Nanobody substitutions against ribosomal protein uL23

A phenylalanine ends the target chain, offering both an aromatic ring and a terminal carboxylate to anything that approaches it. The target is large ribosomal subunit protein uL23 from Rhodopirellula baltica, and the binder is a 120-residue nanobody. All structures and binding changes here come from a computational assessment of predicted interfaces, and none is measured.

Target sequence: MSAIQPPKPVERKIELEPHQILLKPLVTEKGVHRATRNNQYAFQIHRDATKLDVKKAVEHLFDVKVLKVRTQTRKGKARRFKYKIGRTSDWKKAIVSLHEDHRIDFF

Starting nanobody: QVQLQESGGGLVQPGGSLRLSCAASGFTISDNDMYWVRQAPEKGLEWVSTIEEDGSDKYYKDSVKGRFTVSRDNAKNTLYLQMNSLKPEDAAQYYCATFIHTHYYMRTYRGQGTQVTVSS

This is the structural model for those sequences.
């Protein structure tokens, strides 16, 4: 072989940073109940985030141990605008269970 | 530095009204979802209300719907909770709270709370 070929590029998914994965906590009646009673925390997450992405992001941002992540795609809200009725975009939700010795101070 | 300071609590009779205020500094309330939560003696923390960052969506615990109204004044950087038709079950320490998300960290903040007492 007379020439050294460069290594084949590794095709990668675009890696999301933790702050891009976790968008906001879902602070609702059920959300606060889950956090208080079950040490489970609900977040709106990036639509492309996987369960592993969420686990890593939560562990990084809050310095806690995550035991389980569940994700759901949720339908957008119906909204009334001046001239017509529309719907907001669909969004992705994660429910994150923490190790019993760890808490996120939700409030 | 992020700070939240609640005020406006007090003693009222059943059926009375109070308006709670939450003065915010160190961040802009119109950029963040804002929350009201409460804690009564011998009870856990209970969510009461949320106002989303754009102000168009407001959510309430079922037991306070129609009686409580969350609002904000962006110019004063202040969150409000108007509480009407107060019941003994509404007596609690009331806190406002928010979740601050930056490139580097994600944290919840809440104030010191303000006490609401409902008695005849």

Numbering runs sequentially along each chain, without an antibody scheme. At the start, the target's terminal Phe107 lies against binder Tyr35, Val37 and Leu45. Binder Trp47 covers target Val27, Thr28, Glu29 and Val32. Acidic residues in CDR1 and CDR2 pair with target Lys24 and Lys77, while CDR3 reaches a largely nonpolar surface that includes target Leu22, Pro25, Leu61 and Phe62. Each round makes one substitution in the current lead, initially this design.

Round 1 is Y35K, in CDR1, and what it produces is much tighter predicted binding. The tyrosine touches target Val27 and Phe107, whereas the lysine keeps only Val27. Binder Leu45 also leaves Phe107, but binder Arg110 gains a salt bridge to target Asp105 and a hydrogen bond to the Phe107 backbone. Removing the ring may let the target's tail settle into these polar contacts. Y35K is carried forward.

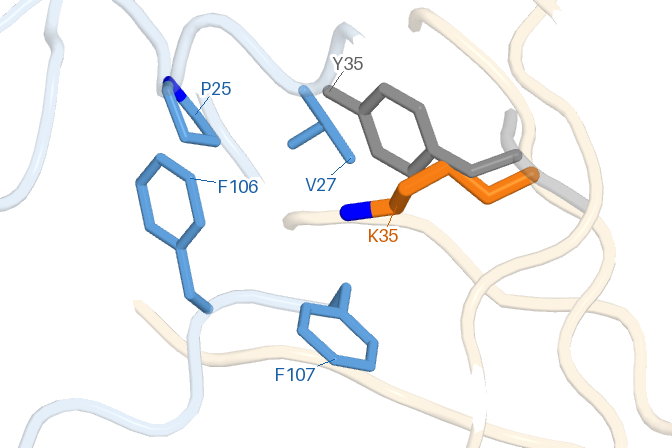
Y35K beside target Pro25, Val27, Phe106 and Phe107, with the old side chain gray, the new one orange and target residues blue. Here and below, any dashes link polar atoms that lie close in one sampled model; the text goes by what most predictions agree on, which may be fewer bonds.

In round 2, the D54Y variant's affinity is estimated to be lower than that of the current lead. Neither aspartate nor tyrosine at this CDR2 position holds a steady contact with the target, so the contacts leave the loss unexplained.

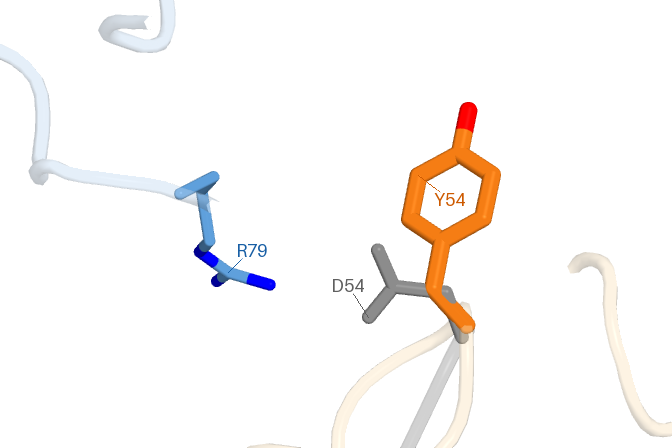
D54Y, shown with target Arg79.

Round 3 tries Y59R in CDR2, and predicted affinity decreases sharply. The tyrosine rests on target Thr28, while the arginine finds no lasting partner. Binder Trp47 also loses target Phe107. New contacts from binder Lys61 to target Glu29 and from binder Thr108 to Phe107 apparently cannot replace the aromatic packing.

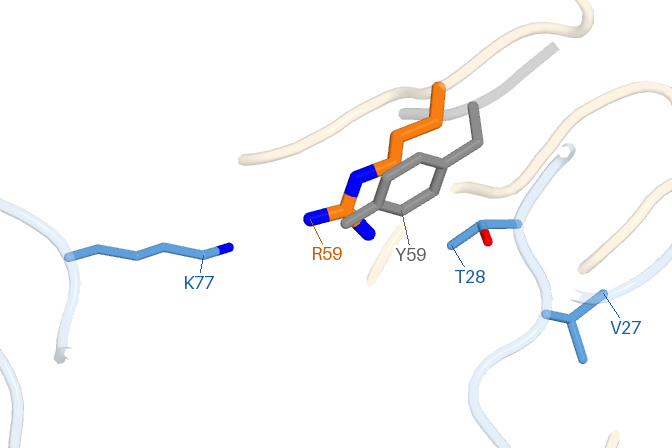
Y59R with target Val27, Thr28 and Lys77.

With M106H in round 4, the modelled interaction suffers badly. This CDR3 methionine lies against target His19, Leu22, Leu61 and Phe62, and histidine retains only His19 and Leu61. Despite gains elsewhere, including a hydrogen bond from binder His101 to the target Leu23 backbone, a rigid polar ring seems a poor match for this hydrophobic patch.

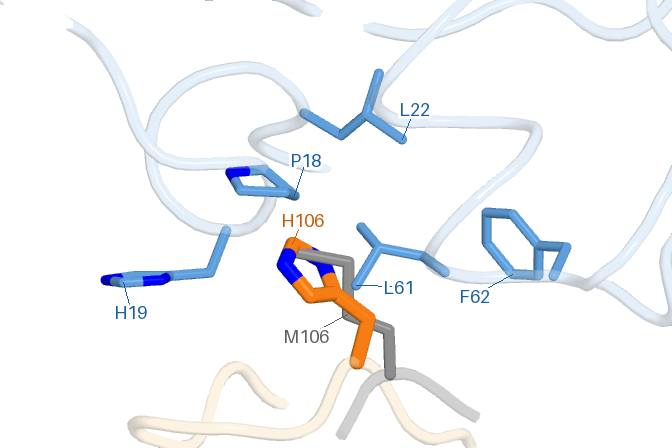
M106H among target His19, Leu22, Leu61 and Phe62.

Round 5 makes Y105K in CDR3, which produces tighter predicted binding. Neither side chain touches the target consistently at this stage. Elsewhere, binder Tyr59 reaches target Glu29, binder Phe99 reaches target Lys24, and binder His101 stops packing against target His19. Binder Asp62 also no longer sits close to the like-charged Glu29, so the benefit may be indirect. Y105K joins Y35K in the current lead.

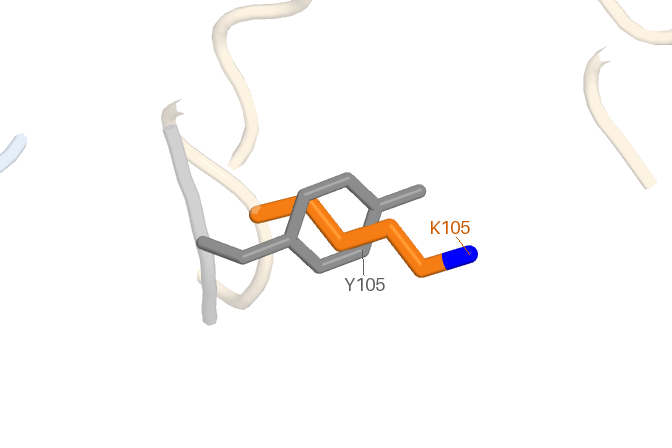
Y105K, with no target residue near enough to draw.

In round 6, the D57S variant's affinity is estimated to be close to that of the current lead. A salt bridge from CDR2 to target Lys77 becomes a hydrogen bond to the same residue, suggesting that a neutral partner serves about as well. The lead keeps Asp57.

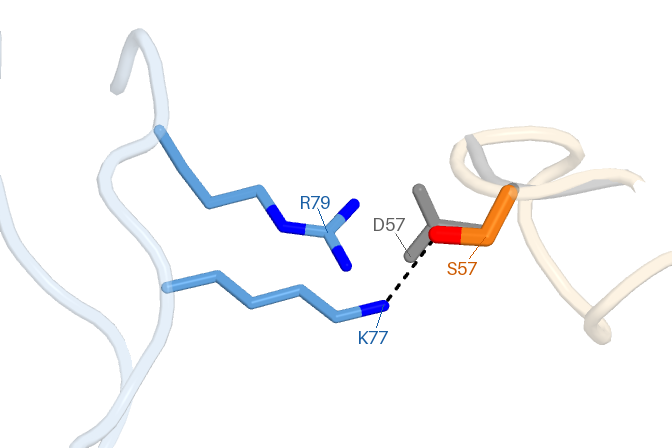
D57S beside target Lys77 and Arg79.

Following S56Y in round 7, predicted affinity is maintained. The CDR2 serine only grazes target Arg79, while tyrosine lies along it and hydrogen bonds to the backbone of target Arg80. Binder Asp54 gains a salt bridge to Arg79, and binder Met106 loses target His19. The added contacts bring no clear net advantage, and Ser56 stays.

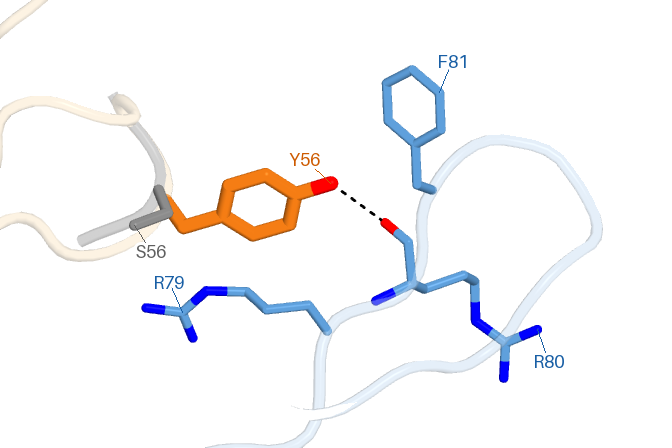
S56Y with target Arg79, Arg80 and Phe81.

Round 8 is M106V, and the computed interaction suffers severely. Methionine in the current lead touches target His19, Leu22 and Leu61. The variant cannot be placed reliably on the target, so its contacts are unknown. A short, branched side chain plausibly lacks the reach this patch requires, even though it is hydrophobic.

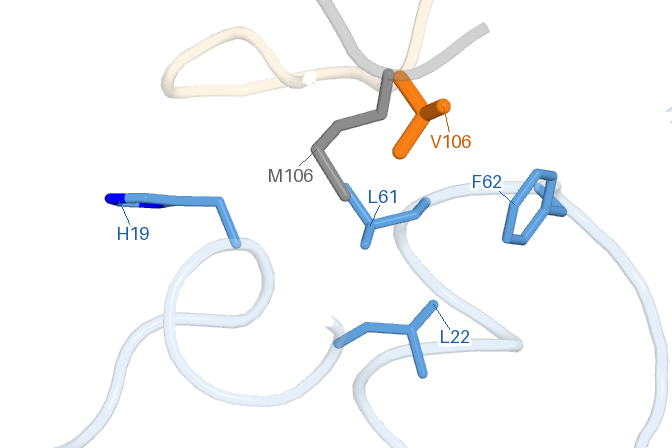
M106V with target His19, Leu22, Leu61 and Phe62.

What K35N produces in round 9 is much weaker predicted binding. The lysine by now touches both target Val27 and Phe107, and asparagine keeps only Phe107. Binder Tyr59 comes away from target Thr28 and Glu29, the salt bridge to Glu29 passes from binder Lys65 to Lys61, and binder Asp62 again approaches that acidic residue. Lysine's long aliphatic stem may be needed to span the gap between Val27 and the target's tail.

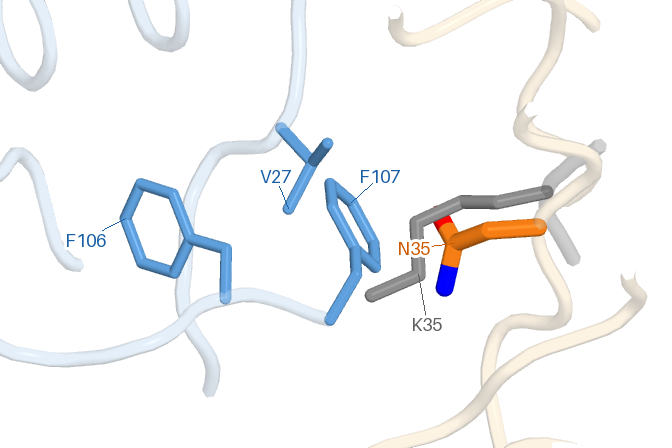
K35N beside target Val27, Phe106 and Phe107.

In round 10, the F99M variant's affinity is estimated to be higher than that of the current lead. Both CDR3 residues contact target Pro25 and Phe62, but methionine trades target Lys24 for Phe106. Binder Lys35 gains a hydrogen bond to the Phe106 backbone, binder Glu52 pairs with Lys24, and the backbone of binder Asp62 bonds to target Glu29. Binder Tyr59 and Lys65 lose Glu29, and binder His101 loses its packing against target Leu23. A flexible chain may fit this nonpolar surface better than a flat ring. F99M is carried forward.

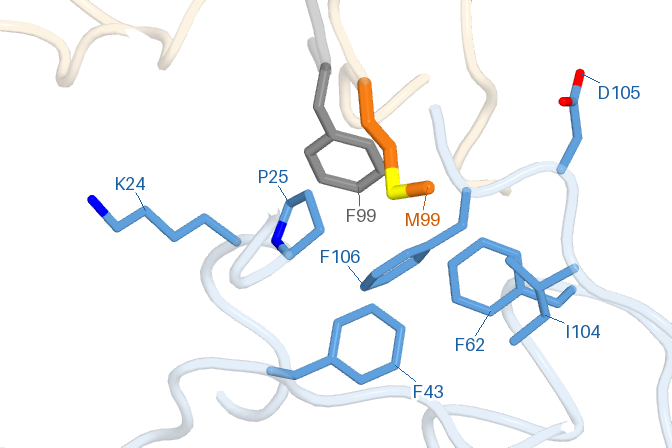
F99M among target Lys24, Pro25, Phe43, Phe62 and Phe106.

Round 11 tries Y104S in CDR3, and modelled affinity holds about level. The hydrogen bond to target His60 comes from the binder's backbone and survives the substitution, which probably explains why the ring is dispensable. Binder Met106 loses target Leu22 without evident cost. The lead is unchanged.

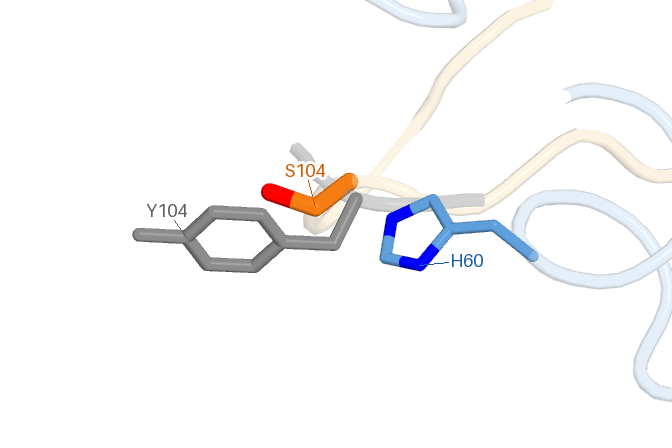
Y104S next to target His60.

With D57I in round 12, the predicted interaction is essentially unaffected. The aspartate now forms salt bridges with target Lys77 and Arg79, and isoleucine simply packs against both. Their long side chains offer nonpolar surface as well as charge, which may compensate. As with serine at this position, the substitution is not kept.

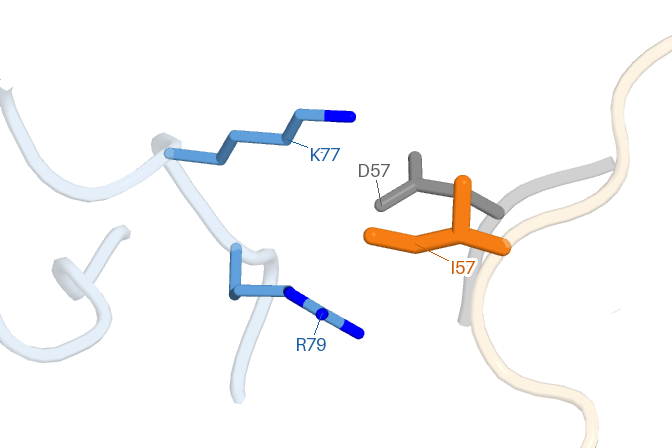
D57I with target Lys77 and Arg79.

Round 13 makes T50L in CDR2, producing much weaker predicted binding. Threonine hydrogen bonds to the backbone of target Val27, whereas leucine can only press against that residue. Binder Trp47 picks up a bond to the same backbone but loses its packing against Val27 and target Phe107, and binder Glu52 loses target Lys24. Both the missing hydroxyl and the added bulk may contribute.

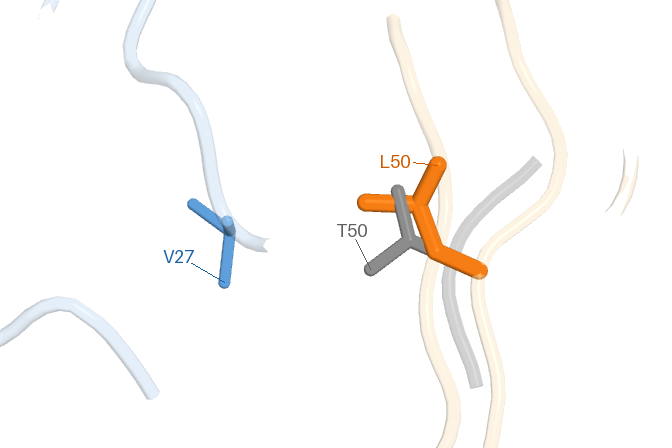
T50L beside target Val27.

In round 14, the T50Y variant's affinity is estimated to be far below that of the current lead. Again a hydrogen bond to target Val27 gives way to packing. Binder Lys35 loses Val27, binder Trp47 loses target Thr28, and binder Asp62 loses its backbone bond to target Glu29. Tyrosine has a hydroxyl, but probably carries it too far out, on a ring that crowds its neighbours.

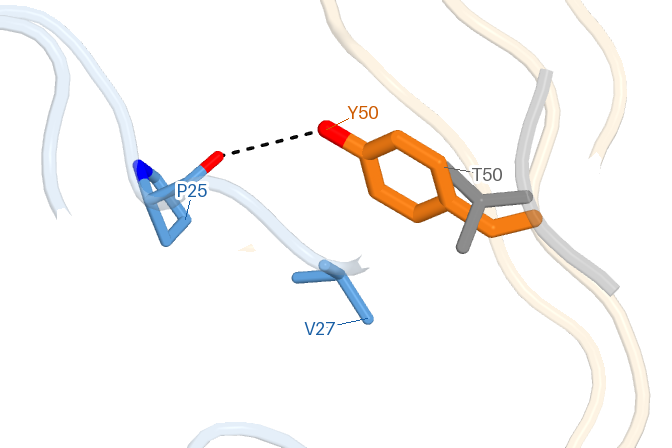
T50Y with target Pro25 and Val27.

Following S56G in round 15, computed affinity is maintained. The serine's hydrogen bond to target Arg79 disappears, and glycine makes no stable contact in its place. Together with the tyrosine result, this suggests that the side chain here contributes little. The lead keeps serine.

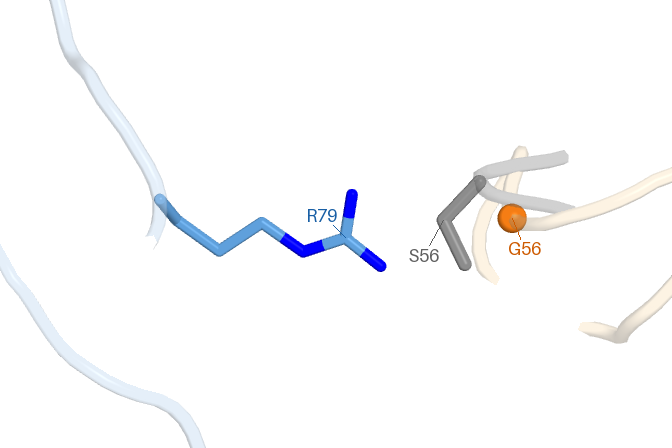
S56G near target Arg79.

Round 16 is D33I, in CDR1, and the modelled interaction is little affected. Aspartate lies against target Lys24 and forms a salt bridge with it, while isoleucine contacts target Pro25 and Val27. Binder Thr50 adds packing against Val27, binder Lys65 regains target Glu29, and binder Met106 loses target Leu22. The exchange appears roughly even, and Asp33 stays in the lead.

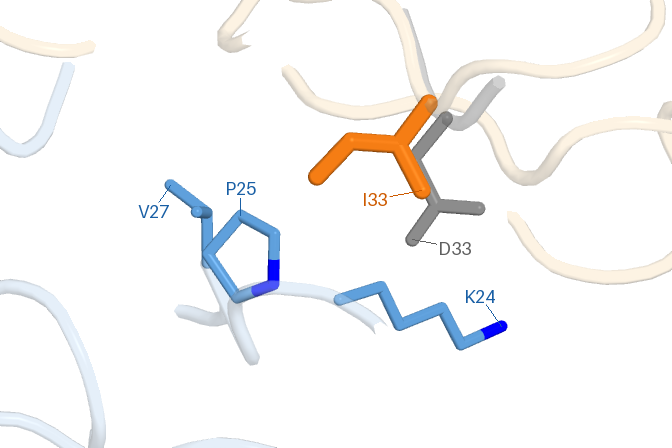
D33I with target Lys24, Pro25 and Val27.

What M106D produces in round 17 is far weaker predicted binding. Methionine contacts target Leu22, Leu61 and Phe62 and shares a main-chain hydrogen bond with Leu61. The aspartate variant yields no trustworthy arrangement of the complex. A likely reason is the cost of stripping water from a short, charged side chain among nonpolar residues.

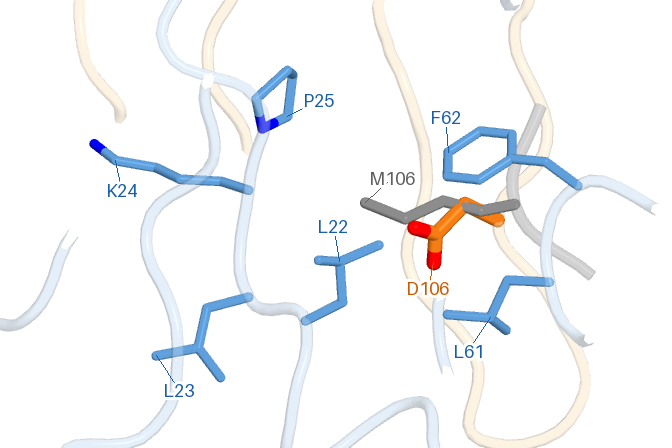
M106D laid onto the earlier design's pose, with target Leu22, Pro25, Leu61 and Phe62.

In round 18, the T50N variant's affinity is estimated to be lower than that of the current lead. Asparagine preserves the hydrogen bond to the target Val27 backbone and adds packing there. However, binder Lys35 loses its bond to target Phe106, and binder Asp62 no longer rests on target Glu29. The penalty is milder than with leucine or tyrosine, suggesting that both the bond and threonine's compact shape matter.

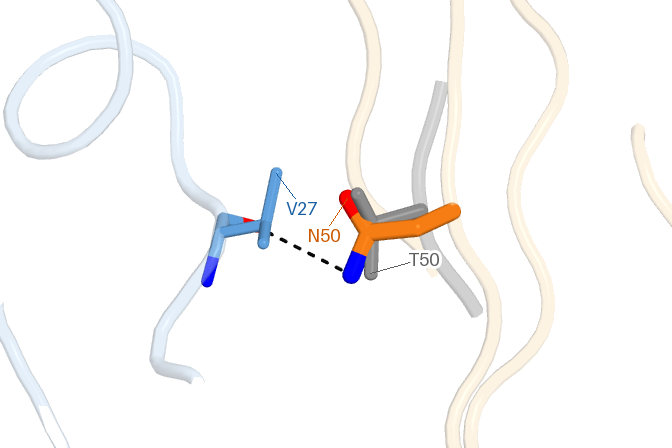
T50N next to target Val27.

Round 19 tries M99V, and predicted affinity decreases steeply. Valine retains target Pro25 and Phe106 but misses Phe62, which both methionine and phenylalanine reach. Binder Lys35 loses its hold on target Phe106 and Phe107, and binder Tyr104 loses its bond to target His60, although binder Leu45 and Thr108 gain contacts with the target's tail. Valine is probably too short for this position.

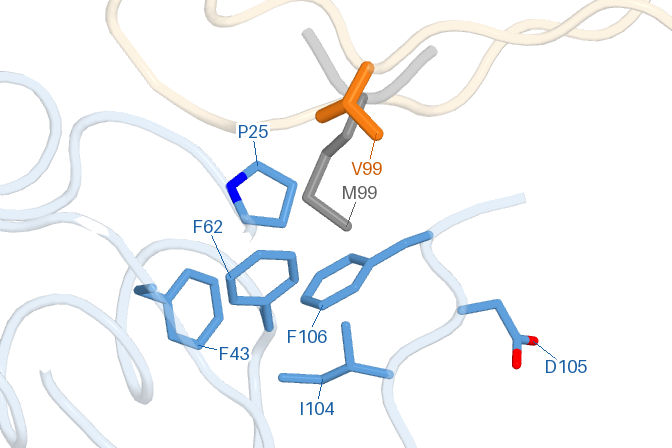
M99V among target Pro25, Phe43, Phe62 and Phe106.

The best design of the series is Y35K/F99M/Y105K. It is predicted to bind far better than the start, and its interface is modelled with confidence.

Final nanobody: QVQLQESGGGLVQPGGSLRLSCAASGFTISDNDMKWVRQAPEKGLEWVSTIEEDGSDKYYKDSVKGRFTVSRDNAKNTLYLQMNSLKPEDAAQYYCATMIHTHYKMRTYRGQGTQVTVSS

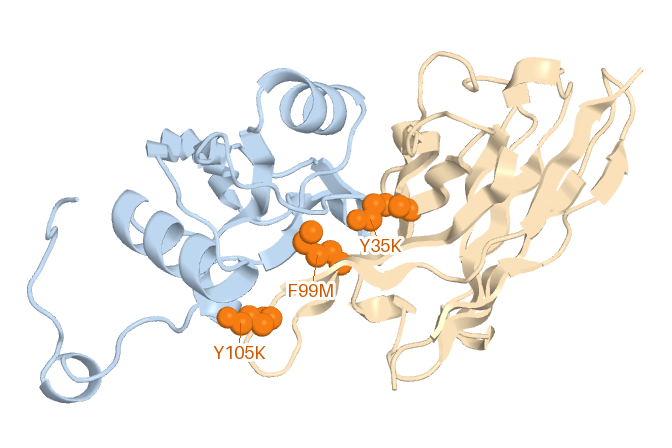
The whole final complex, with the target pale blue, the binder pale orange and side chains that differ from the start as orange spheres.

The predictions favor long, flexible, nonpolar side chains at binder positions 99 and 106. Met99 spans target Pro25, Phe62 and Phe106, while Met106 covers target Leu22, Leu61 and Phe62. Valine is best avoided at both, as are histidine and aspartate at 106. Lysine is preferred to tyrosine at binder position 105. In the final model it touches target Leu61, bonds to the target His60 backbone and pairs with target Asp63, though these contacts are absent when it is first introduced.

Around target Val27 and the tail, the predictions favor lysine over tyrosine or asparagine at binder position 35, with binder Arg110 engaging target Asp105 and the Phe107 backbone. Binder position 50 does best with a compact hydrogen-bond donor, threonine, and every larger residue tried there fares worse. Binder Tyr59 is worth keeping against target Thr28. Binder Trp47 and His101 also make broad contact, although neither is tested by substitution.

Binder positions 33, 56, 57 and 104 tolerate the substitutions tried, and individual salt bridges to target Lys24, Lys77 and Arg79 appear replaceable. A lack of contacts does not guarantee such freedom, since aspartate is favored over tyrosine at binder position 54. Above all, the predictions favor a binder that reaches fully across the target's hydrophobic surface while keeping its hydrogen bonds to the backbone of Val27 and the tail.